User: The target is a dual specificity protein phosphatase 13-like protein from Cyprininae, possibly a single domain of it. What site does this minibinder cover?

Target sequence: CFNSCILSICRSVANDRFSVWKLGITRVLNAAHGKMHCQGSHQFYGSTVEYYGVPADDSPSFNLSVYFHPCADYIKEVLSSPGERVLVHCAVGVSRSASLVLAYLMIHQHLSLLEAIKTVKEHRWIFPNRGFLKQLRALDATLR

Starting binder: MSEDELYELFIYFLLFEDYIPRKARERGGLTEEDFFEIFEKFVILFREVGEGDNDVFISRTKSFIDEVIERKQ

Structure prediction before any mutation:
């Protein structure tokens, strides 16, 4: 399932419009919308890319969990659409965006948190902060 | 250490799993004693940083692993 859907957590790709275009990415979910070191916006990617911004801080005290279901639904919708590809990023690319991708896998692919982590780490390095881990663990308990 | 902290420690060590073998492979491997030293420091750093700055934990952990690997050259 993960391999049949193009889902990228990569800072360098997110900051390069040509790379986004070259990879055929048509949708961007930016977990660091309006945050320091984040270039992403609707204007940055142009008219061929649909943009969804989440103003998350990479802080253990930030409540990312309120975004888990809305973002998971968004990712599912994009990946269910023929020809659509989604980039999920957060400037640095290891905590905020990773946590949203993990939540998607748990909610819609029915993976446990551990299974989701093992799946994603095969493709790229991730490191959710401890607060996000707590929130993801709480989600895991709810979905069981 | 609480059960929640132990779980978080386990996940973090799992996430560093690929970093340690890859770096060791480049330099001819690590002994059992080297792995114990890395794990011990990892636990110390995890407890020192607590719920704090994730980037500090990552940077210090990578630096220490690199130090251990450099000794093998």
């Amino acid at each position: 399932c993960f391999n049949s859907c193009i889902l990228s957590i990569c800072r360098s790709v997110a900051n390069d419009r040509f790379s986004v275009w070259k990879l055929g990415i048509t949708r961007v979910l930016n977990a660091a919308h309006g945050k320091m070191h984040c270039q992403g916006s609707h204007q940055f990617y142009g008219s061929t890319v649909e943009y969804y911004g989440v103003p998350a801080d990479d802080s253990p005290s930030f409540n990312l969990s309120v975004y888990f279901h809305p973002c998971a639904d968004y990712i599912k919708e994009v990946l269910s659409s023929p020809g659509e590809r989604v980039l999920v990023h957060c400037a640095v690319g290891v905590s905020r965006s990773a946590s949203l991708v993990l939540a998607y896998l748990m909610i819609h692919q029915h993976l446990s948190l551990l299974e989701a982590i093992k799946t994603v780490k095969e493709h790229r390095w991730i490191f959710p902060n401890r607060g996000f881990l707590k929130q993801l663990r709480a989600l895991d308990a709810t979905l069981r | 250490m609480s059960e929640d902290e132990l779980y978080e420690l386990f996940i973090y060590f799992l996430l560093f799993e690929d970093y340690i073998p890859r770096k060791a492979r480049e330099r001819g491997g690590l002994t059992e004693e080297d792995f114990f030293e890395i794990f011990e420091k990892f636990v110390i750093l995890f407890r020192e940083v607590g719920e704090g700055d994730n980037d500090v934990f990552i940077s210090r952990t990578k630096s220490f692993i690199d130090e251990v690997i450099e000794r093998k050259q």

Model: It covers a hydrophobic patch formed by the target's Leu113, Ile117 and Leu133, in helices, and Trp125, Ile126 and Phe127, in a loop. The target's positively charged Lys121, Arg130, Lys134 and Arg137 border the patch. The binder's first helix makes most of the contacts, joined by its other helices and the loop between them. All structures and binding effects here are predicted, with no binder made or tested.

User: Would changing the binder's Glu3 to Ala and Glu8 to Arg be worth keeping?

Model: No, predicted binding declines sharply, and no reliable pose emerges. Both sit in the first helix. Glu3 only grazes the target's Arg137, but Glu8 forms salt bridges with Arg130 and Lys134 and rests against Leu133. Arginine there would face like charges, the likelier problem, although the changes are not separated.

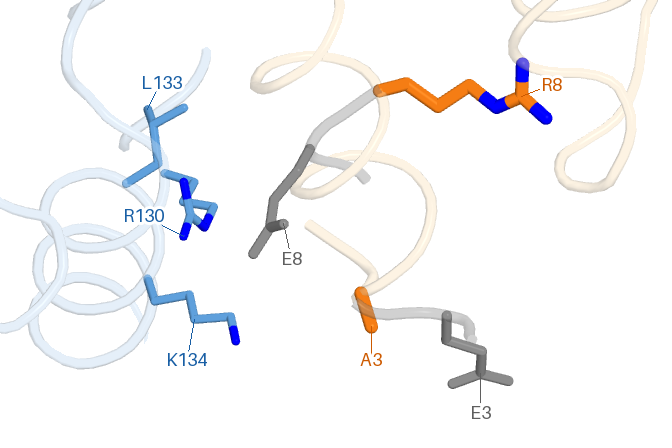
Glu8 to Arg and Glu3 to Ala near target Arg130, Leu133 and Lys134, with old side chains gray, new ones orange and target residues blue. Throughout, dashed lines are the polar contacts of just the one model drawn; only those that persist from model to model count as bonds in the text.

User: Are Glu5 to Arg and Phe16 to Tyr neutral for binding?

Model: No, they are predicted to be highly detrimental, leaving the binder's placement uncertain. In the first helix, Glu5 brushes the target's Arg130, and Phe16 lies against Trp125 and Phe127. Charge repulsion or a hydroxyl in that aromatic cluster could be responsible.

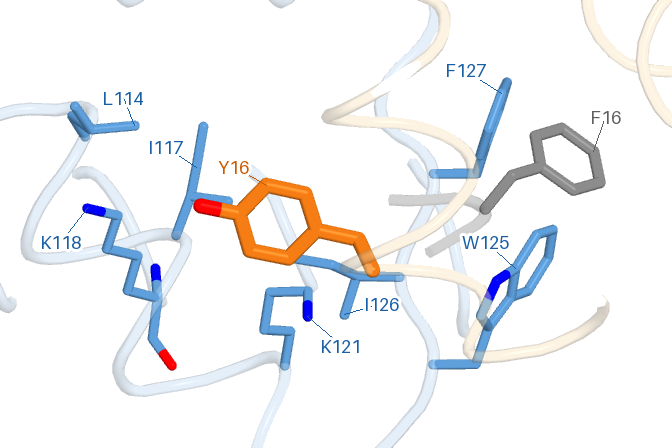
Phe16 to Tyr, overlaid on the earlier pose, near target Trp125 and Phe127.

User: Do Glu8 to Gly and Glu51 to Lys damage the interface?

Model: Yes, binding likely suffers badly, with no dependable pose. Glu8 and the loop residue Glu51 each pair with the target's Arg130 and Lys134. Glycine removes one acid and may loosen the helix, while lysine turns the other into a presumably repulsive charge.

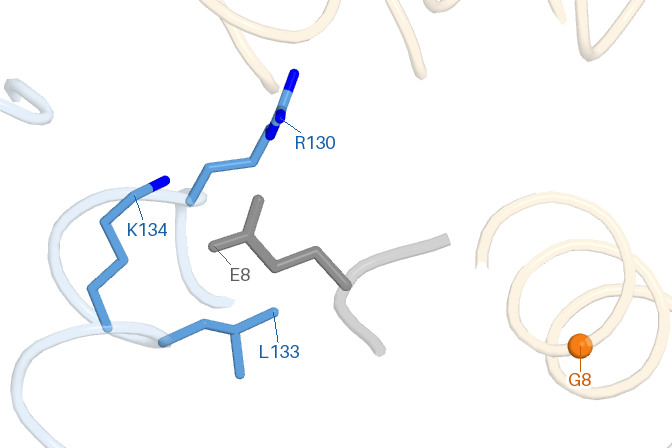
Glu8 to Gly, overlaid on the earlier pose, near target Arg130, Leu133 and Lys134.

User: Would Glu8 to Asp with Glu51 to Leu be worth adopting?

Model: No, modelled binding declines. The shorter Asp8 bridges to the target's Arg130 and Arg137, while Leu51 merely leans on Arg130. Both salt bridges to Lys134 disappear, and the binder's Tyr7 leaves target Leu113. An acid's reach may matter along with its charge.

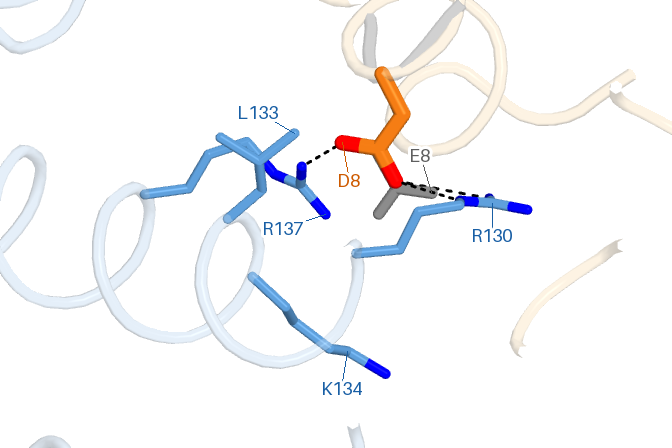
Glu8 to Asp beside target Arg130, Leu133, Lys134 and Arg137.

User: Is Phe16 to Asp with Ile58 to Val a neutral pair?

Model: No, the predicted loss is large, and the pose becomes unreliable. Phe16 and Ile58, from the third helix, both cover the target's Trp125 and Phe127. Aspartate puts a charge against those rings and valine offers less surface, probably eroding the hydrophobic fit.

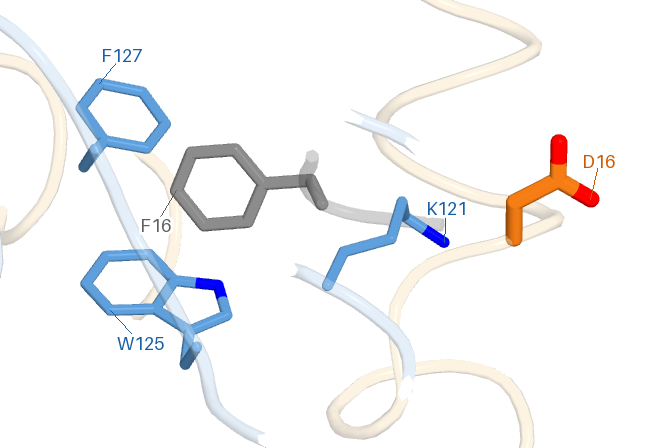
Phe16 to Asp, overlaid on the earlier pose, near target Lys121, Trp125 and Phe127.

User: Can you tell me whether Tyr7 to Glu and Leu15 to Trp harm the interface?

Model: Yes, binding is expected to suffer greatly, with no trustworthy pose. Along the first helix, Tyr7 lies on the target's Leu113 and Arg137, and Leu15 meets Ile126 and Phe127. Glutamate gives up the ring's broad surface, and tryptophan may be too bulky.

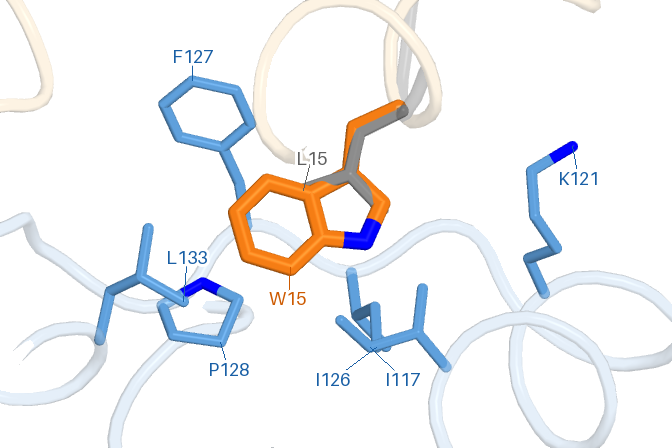
Leu15 to Trp near target Ile117, Ile126 and Phe127.

User: Would you keep Phe46 to Trp and Asn54 to Ile?

Model: No, computed binding falls. Trp46, in the second helix, keeps the contact with target Arg130. Ile54, in the third, still touches Phe127 but loses Asn129 and cannot make asparagine's hydrogen bond to the Phe127 backbone. The binder's Gly50 also loses its hydrogen bond to Arg130, and Glu51 its bridge to Lys134, suggesting a disturbed polar network.

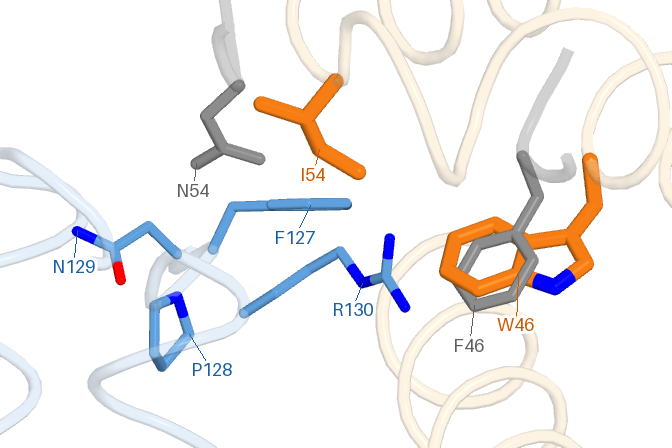
Asn54 to Ile and Phe46 to Trp beside target Phe127, Asn129 and Arg130.

User: Are Tyr7 to Phe and Asp53 to Leu neutral?

Model: No, they are strongly detrimental in the prediction. Phe7 keeps tyrosine's contacts with target Leu113 and Arg137, and loop position 53 has no lasting contact either way. The binder's Glu8 loses its bridge to Lys134 and settles against Arg130, but that hardly explains so large a drop.

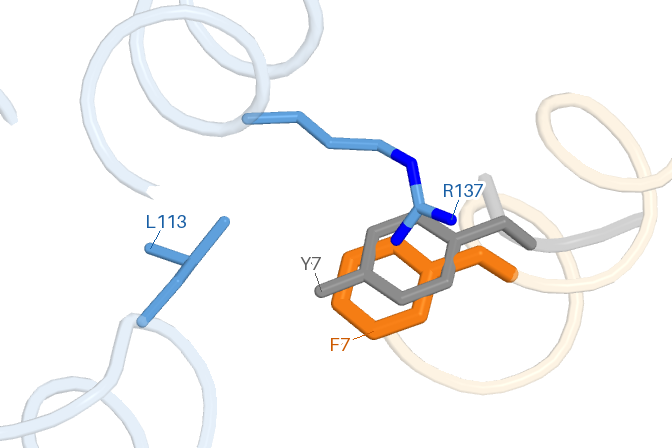
Tyr7 to Phe beside target Leu113 and Arg137.

User: Do Tyr7 to Asn and Leu15 to Ile hurt binding?

Model: Yes, it likely suffers severely, and no convincing pose remains. Small, polar asparagine probably cannot cover the target's Leu113 and Arg137 as a ring does. Isoleucine branches nearer the backbone than leucine and may fit Ile126 and Phe127 less well.

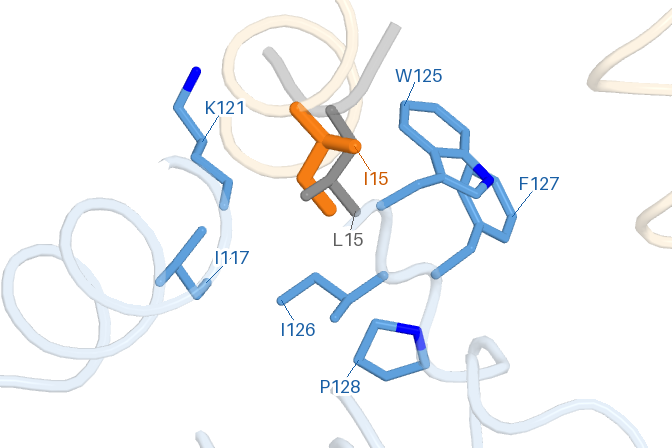
Leu15 to Ile near target Trp125, Ile126 and Phe127.

User: If Asp4 to Glu and Phe10 to Met were adopted, would they be worth keeping?

Model: Yes, predicted binding improves, and this design becomes the current lead. Both are in the first helix. Position 4 trades its salt bridge with target Arg137 for packing against Lys134, and the binder's Glu3 takes over Arg137. Met10 drops phenylalanine's faint contact with Leu114, while Glu51 gains packing against Arg130. The rearranged acids may suit this basic edge better, though neither change is isolated.

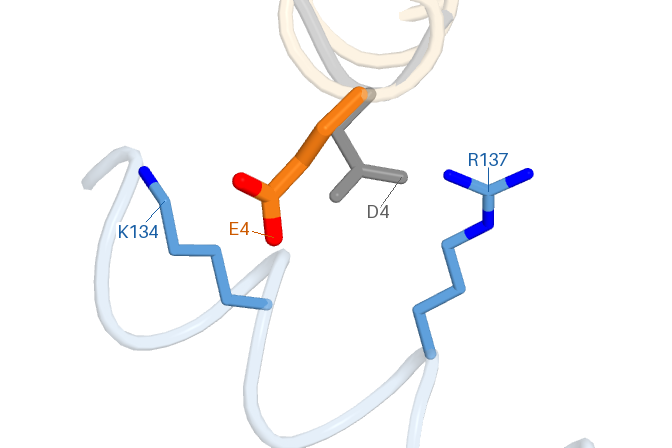
Asp4 to Glu beside target Lys134 and Arg137.

User: On that lead, are Glu3 to Asp and Leu45 to Ala neutral?

Model: No, the modelled effect is detrimental. Asp3 only skims the target's Arg137, probably being too short for the salt bridge. Position 45, in the second helix, stays off the interface, and the binder's Glu51 loses its packing against Arg130.

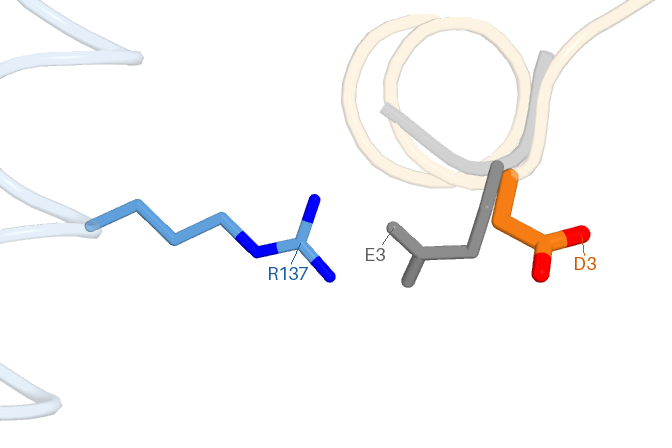
Glu3 to Asp beside target Arg137.

User: Do Tyr19 to Ala and Leu45 to Ala impair the interface?

Model: Yes, binding likely suffers against the current lead. Neither Tyr19, in the first helix, nor Leu45 steadily touches the target, so contacts do not explain it. Removing large side chains may weaken the binder's own packing.

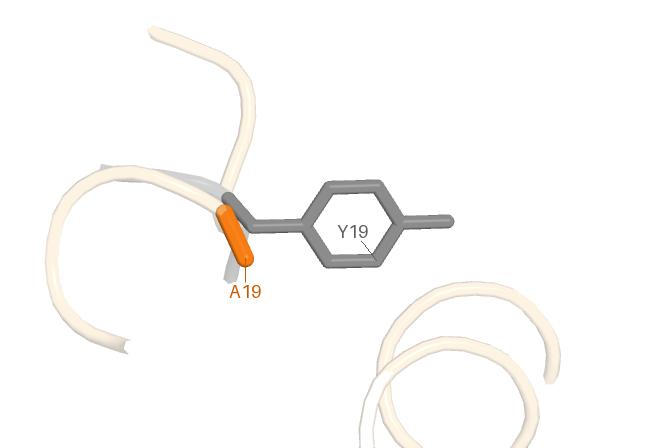
Tyr19 to Ala, with no target residue close enough to draw.

User: Is Leu15 to Ile with Leu45 to Ala worth keeping?

Model: No, expected binding declines. Ile15 touches the target's Trp125 in place of leucine's partners, Ile126 and Phe127, while Ala45 remains out of contact. This suggests that shape matters at position 15 even when size is unchanged.

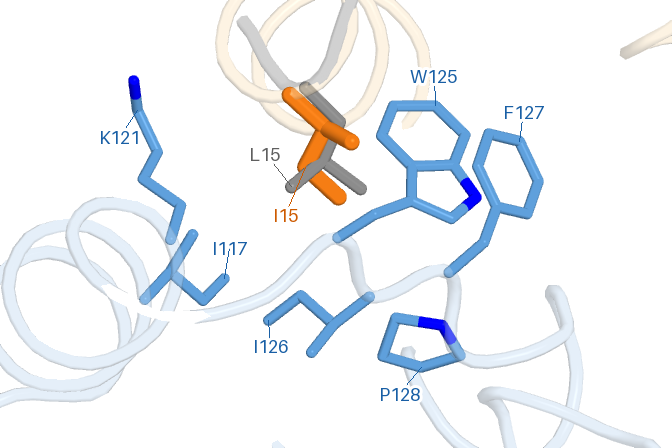
Leu15 to Ile beside target Trp125, Ile126 and Phe127.

User: Would Phe46 to Gln and Gly50 to Gln be neutral?

Model: No, they are predicted to do major harm, leaving no credible pose. Both hold the target's Arg130, Phe46 with its ring and Gly50 through a backbone hydrogen bond. Glutamine removes the ring at one position and may distort the loop at the other.

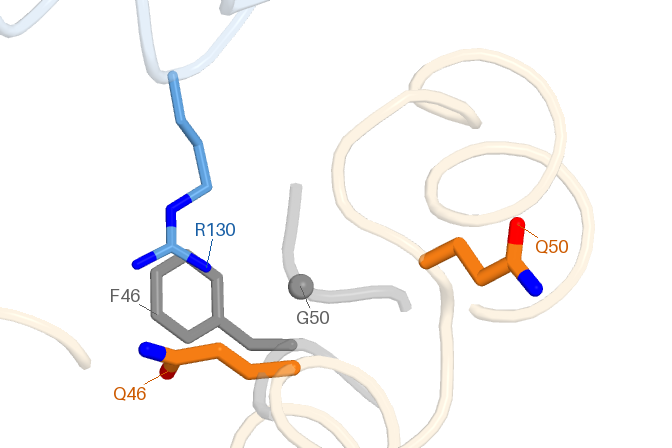
Phe46 to Gln and Gly50 to Gln, overlaid on the earlier pose, near target Arg130.

User: Do Tyr7 to Phe and Pro21 to Glu damage the interface?

Model: No, they likely benefit binding, and this design is now the current lead. Phe7 again keeps target Leu113 and Arg137, and position 21 has no stable contact before or after. Replacing proline may steady the first helix, though contacts do not show this. Phe7 also appeared in a much poorer design, so its effect seems to depend on the accompanying changes.

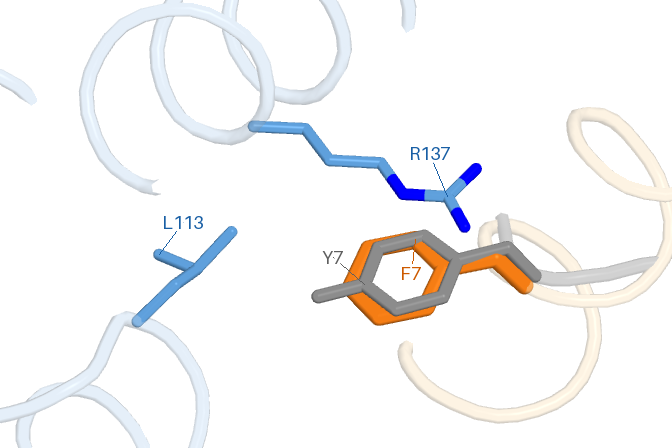
Tyr7 to Phe next to target Leu113 and Arg137.

User: Would Glu51 to Asp and Phe57 to Asp be worth adding?

Model: No, computed binding drops steeply. Asp51 bridges to the target's Arg130 instead of Lys134, and Asp57, in the third helix, gives up the contact with Phe127. The binder's Asp53 and Asp55 pick up target Ser61, Pro60 and Asn129, but Glu3 loses Arg137, Glu8 loses Leu133 and Phe16 loses Trp125. The binder seems to shift away from its hydrophobic anchors.

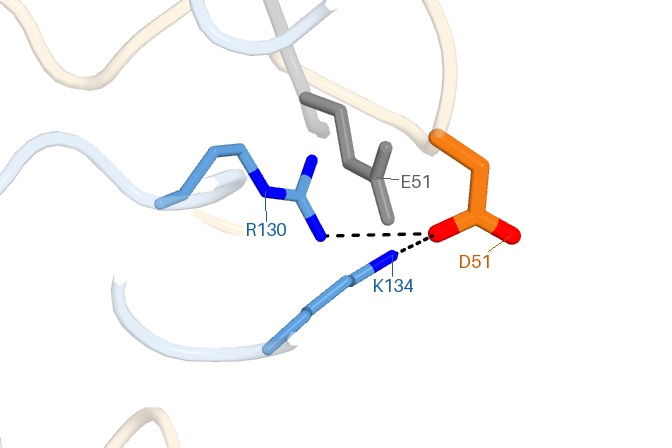
Glu51 to Asp near target Arg130 and Lys134, with the old binder overlaid on the new pose.

User: Are Phe42 to Asn and Val49 to Gln neutral?

Model: No, the predicted penalty is large. Neither second-helix position consistently touches the target, yet the binder's Glu8 loses Leu133 and Glu51 stops resting on Arg130. Polar replacements may disrupt the packing that positions the helices.

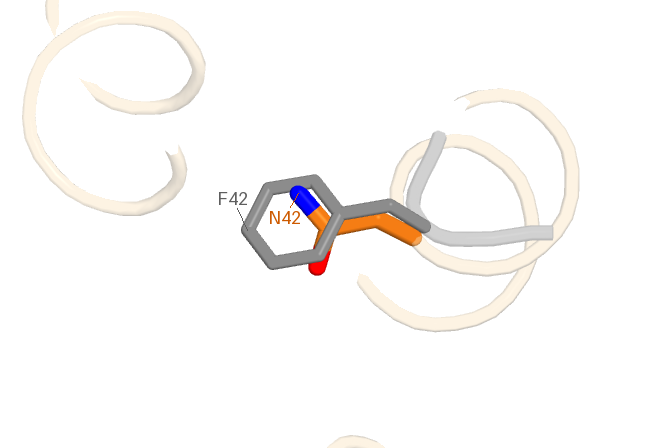
Phe42 to Asn, with no target residue within drawing range.

User: Does Phe42 to Asn with Leu45 to Ala harm binding?

Model: Yes, it likely suffers, although both positions stay off the interface. The binder's Glu4 now bridges to target Lys134, and Tyr12 and Leu15 gain hydrogen bonds to Asn129 and Trp125. However, Tyr12 loses packing against Arg130, and Leu14 against Lys118. The new polar bonds apparently do not compensate for the altered packing.

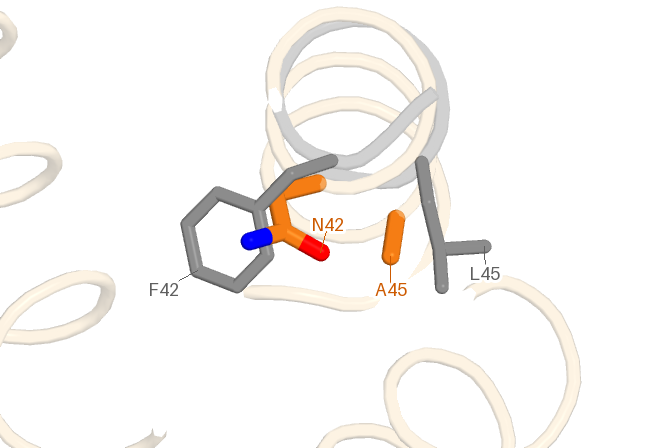
Phe42 to Asn and Leu45 to Ala, with no target residue near enough to show.

User: Would Gly29 to Lys and Leu45 to Ala be worth keeping?

Model: Not especially; predicted binding barely changes, so the current lead stands. Neither loop position 29 nor position 45 engages the target. Ala45 is tolerated here, hinting that its partners drove the earlier declines, unless Lys29 offsets a cost.

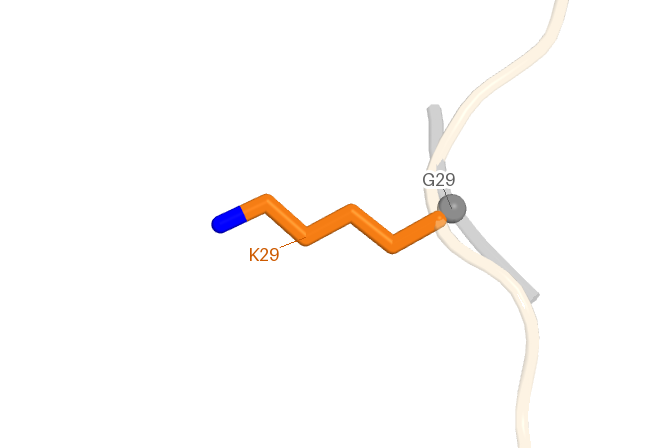
Gly29 to Lys, with no target residue close enough to appear.

User: Which design is best overall?

Model: The one carrying Asp4 to Glu, Tyr7 to Phe, Phe10 to Met and Pro21 to Glu. It is predicted to bind far better than the start, with a confidently modelled interface.

Final binder: MSEEELFELMIYFLLFEDYIERKARERGGLTEEDFFEIFEKFVILFREVGEGDNDVFISRTKSFIDEVIERKQ

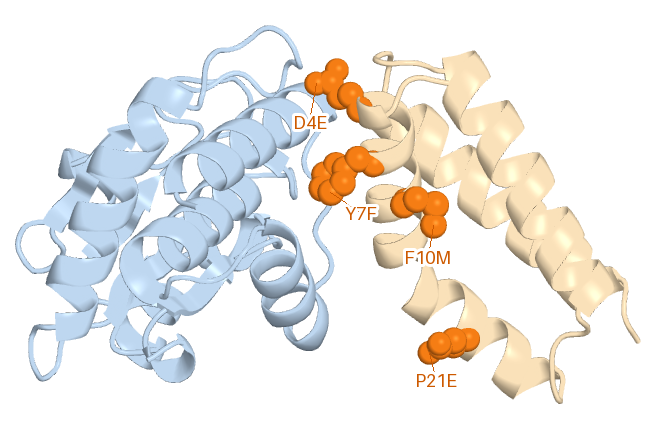
The final complex, with the target pale blue, the binder pale orange and side chains that differ from the start as orange spheres.

User: What does this target want from a binder?

Model: The predictions favor a hydrophobic center edged with acids, though paired changes leave individual roles inferred. The binder's Leu15, Phe16, Phe57 and Ile58 cover the target loop from Trp125 to Phe127. Ile11 meets target Ile117 and Leu133, a ring at position 7 covers Leu113, and Tyr12 adds packing and hydrogen bonds to the target backbone.

Around them, the predictions favor glutamates at binder positions 3, 4, 8 and 51, facing target Arg130, Lys134 and Arg137, with Asp18 opposite Lys121. Phe46 and Gly50 hold Arg130, and Asn54 sits against Phe127 and Asn129.

They disfavor positive charges facing that basic rim, shortened acids, polar replacements in the hydrophobic center and a reshaped side chain at position 15. They also argue against stripping hydrophobic residues such as Phe42, which may support the interface from within the binder.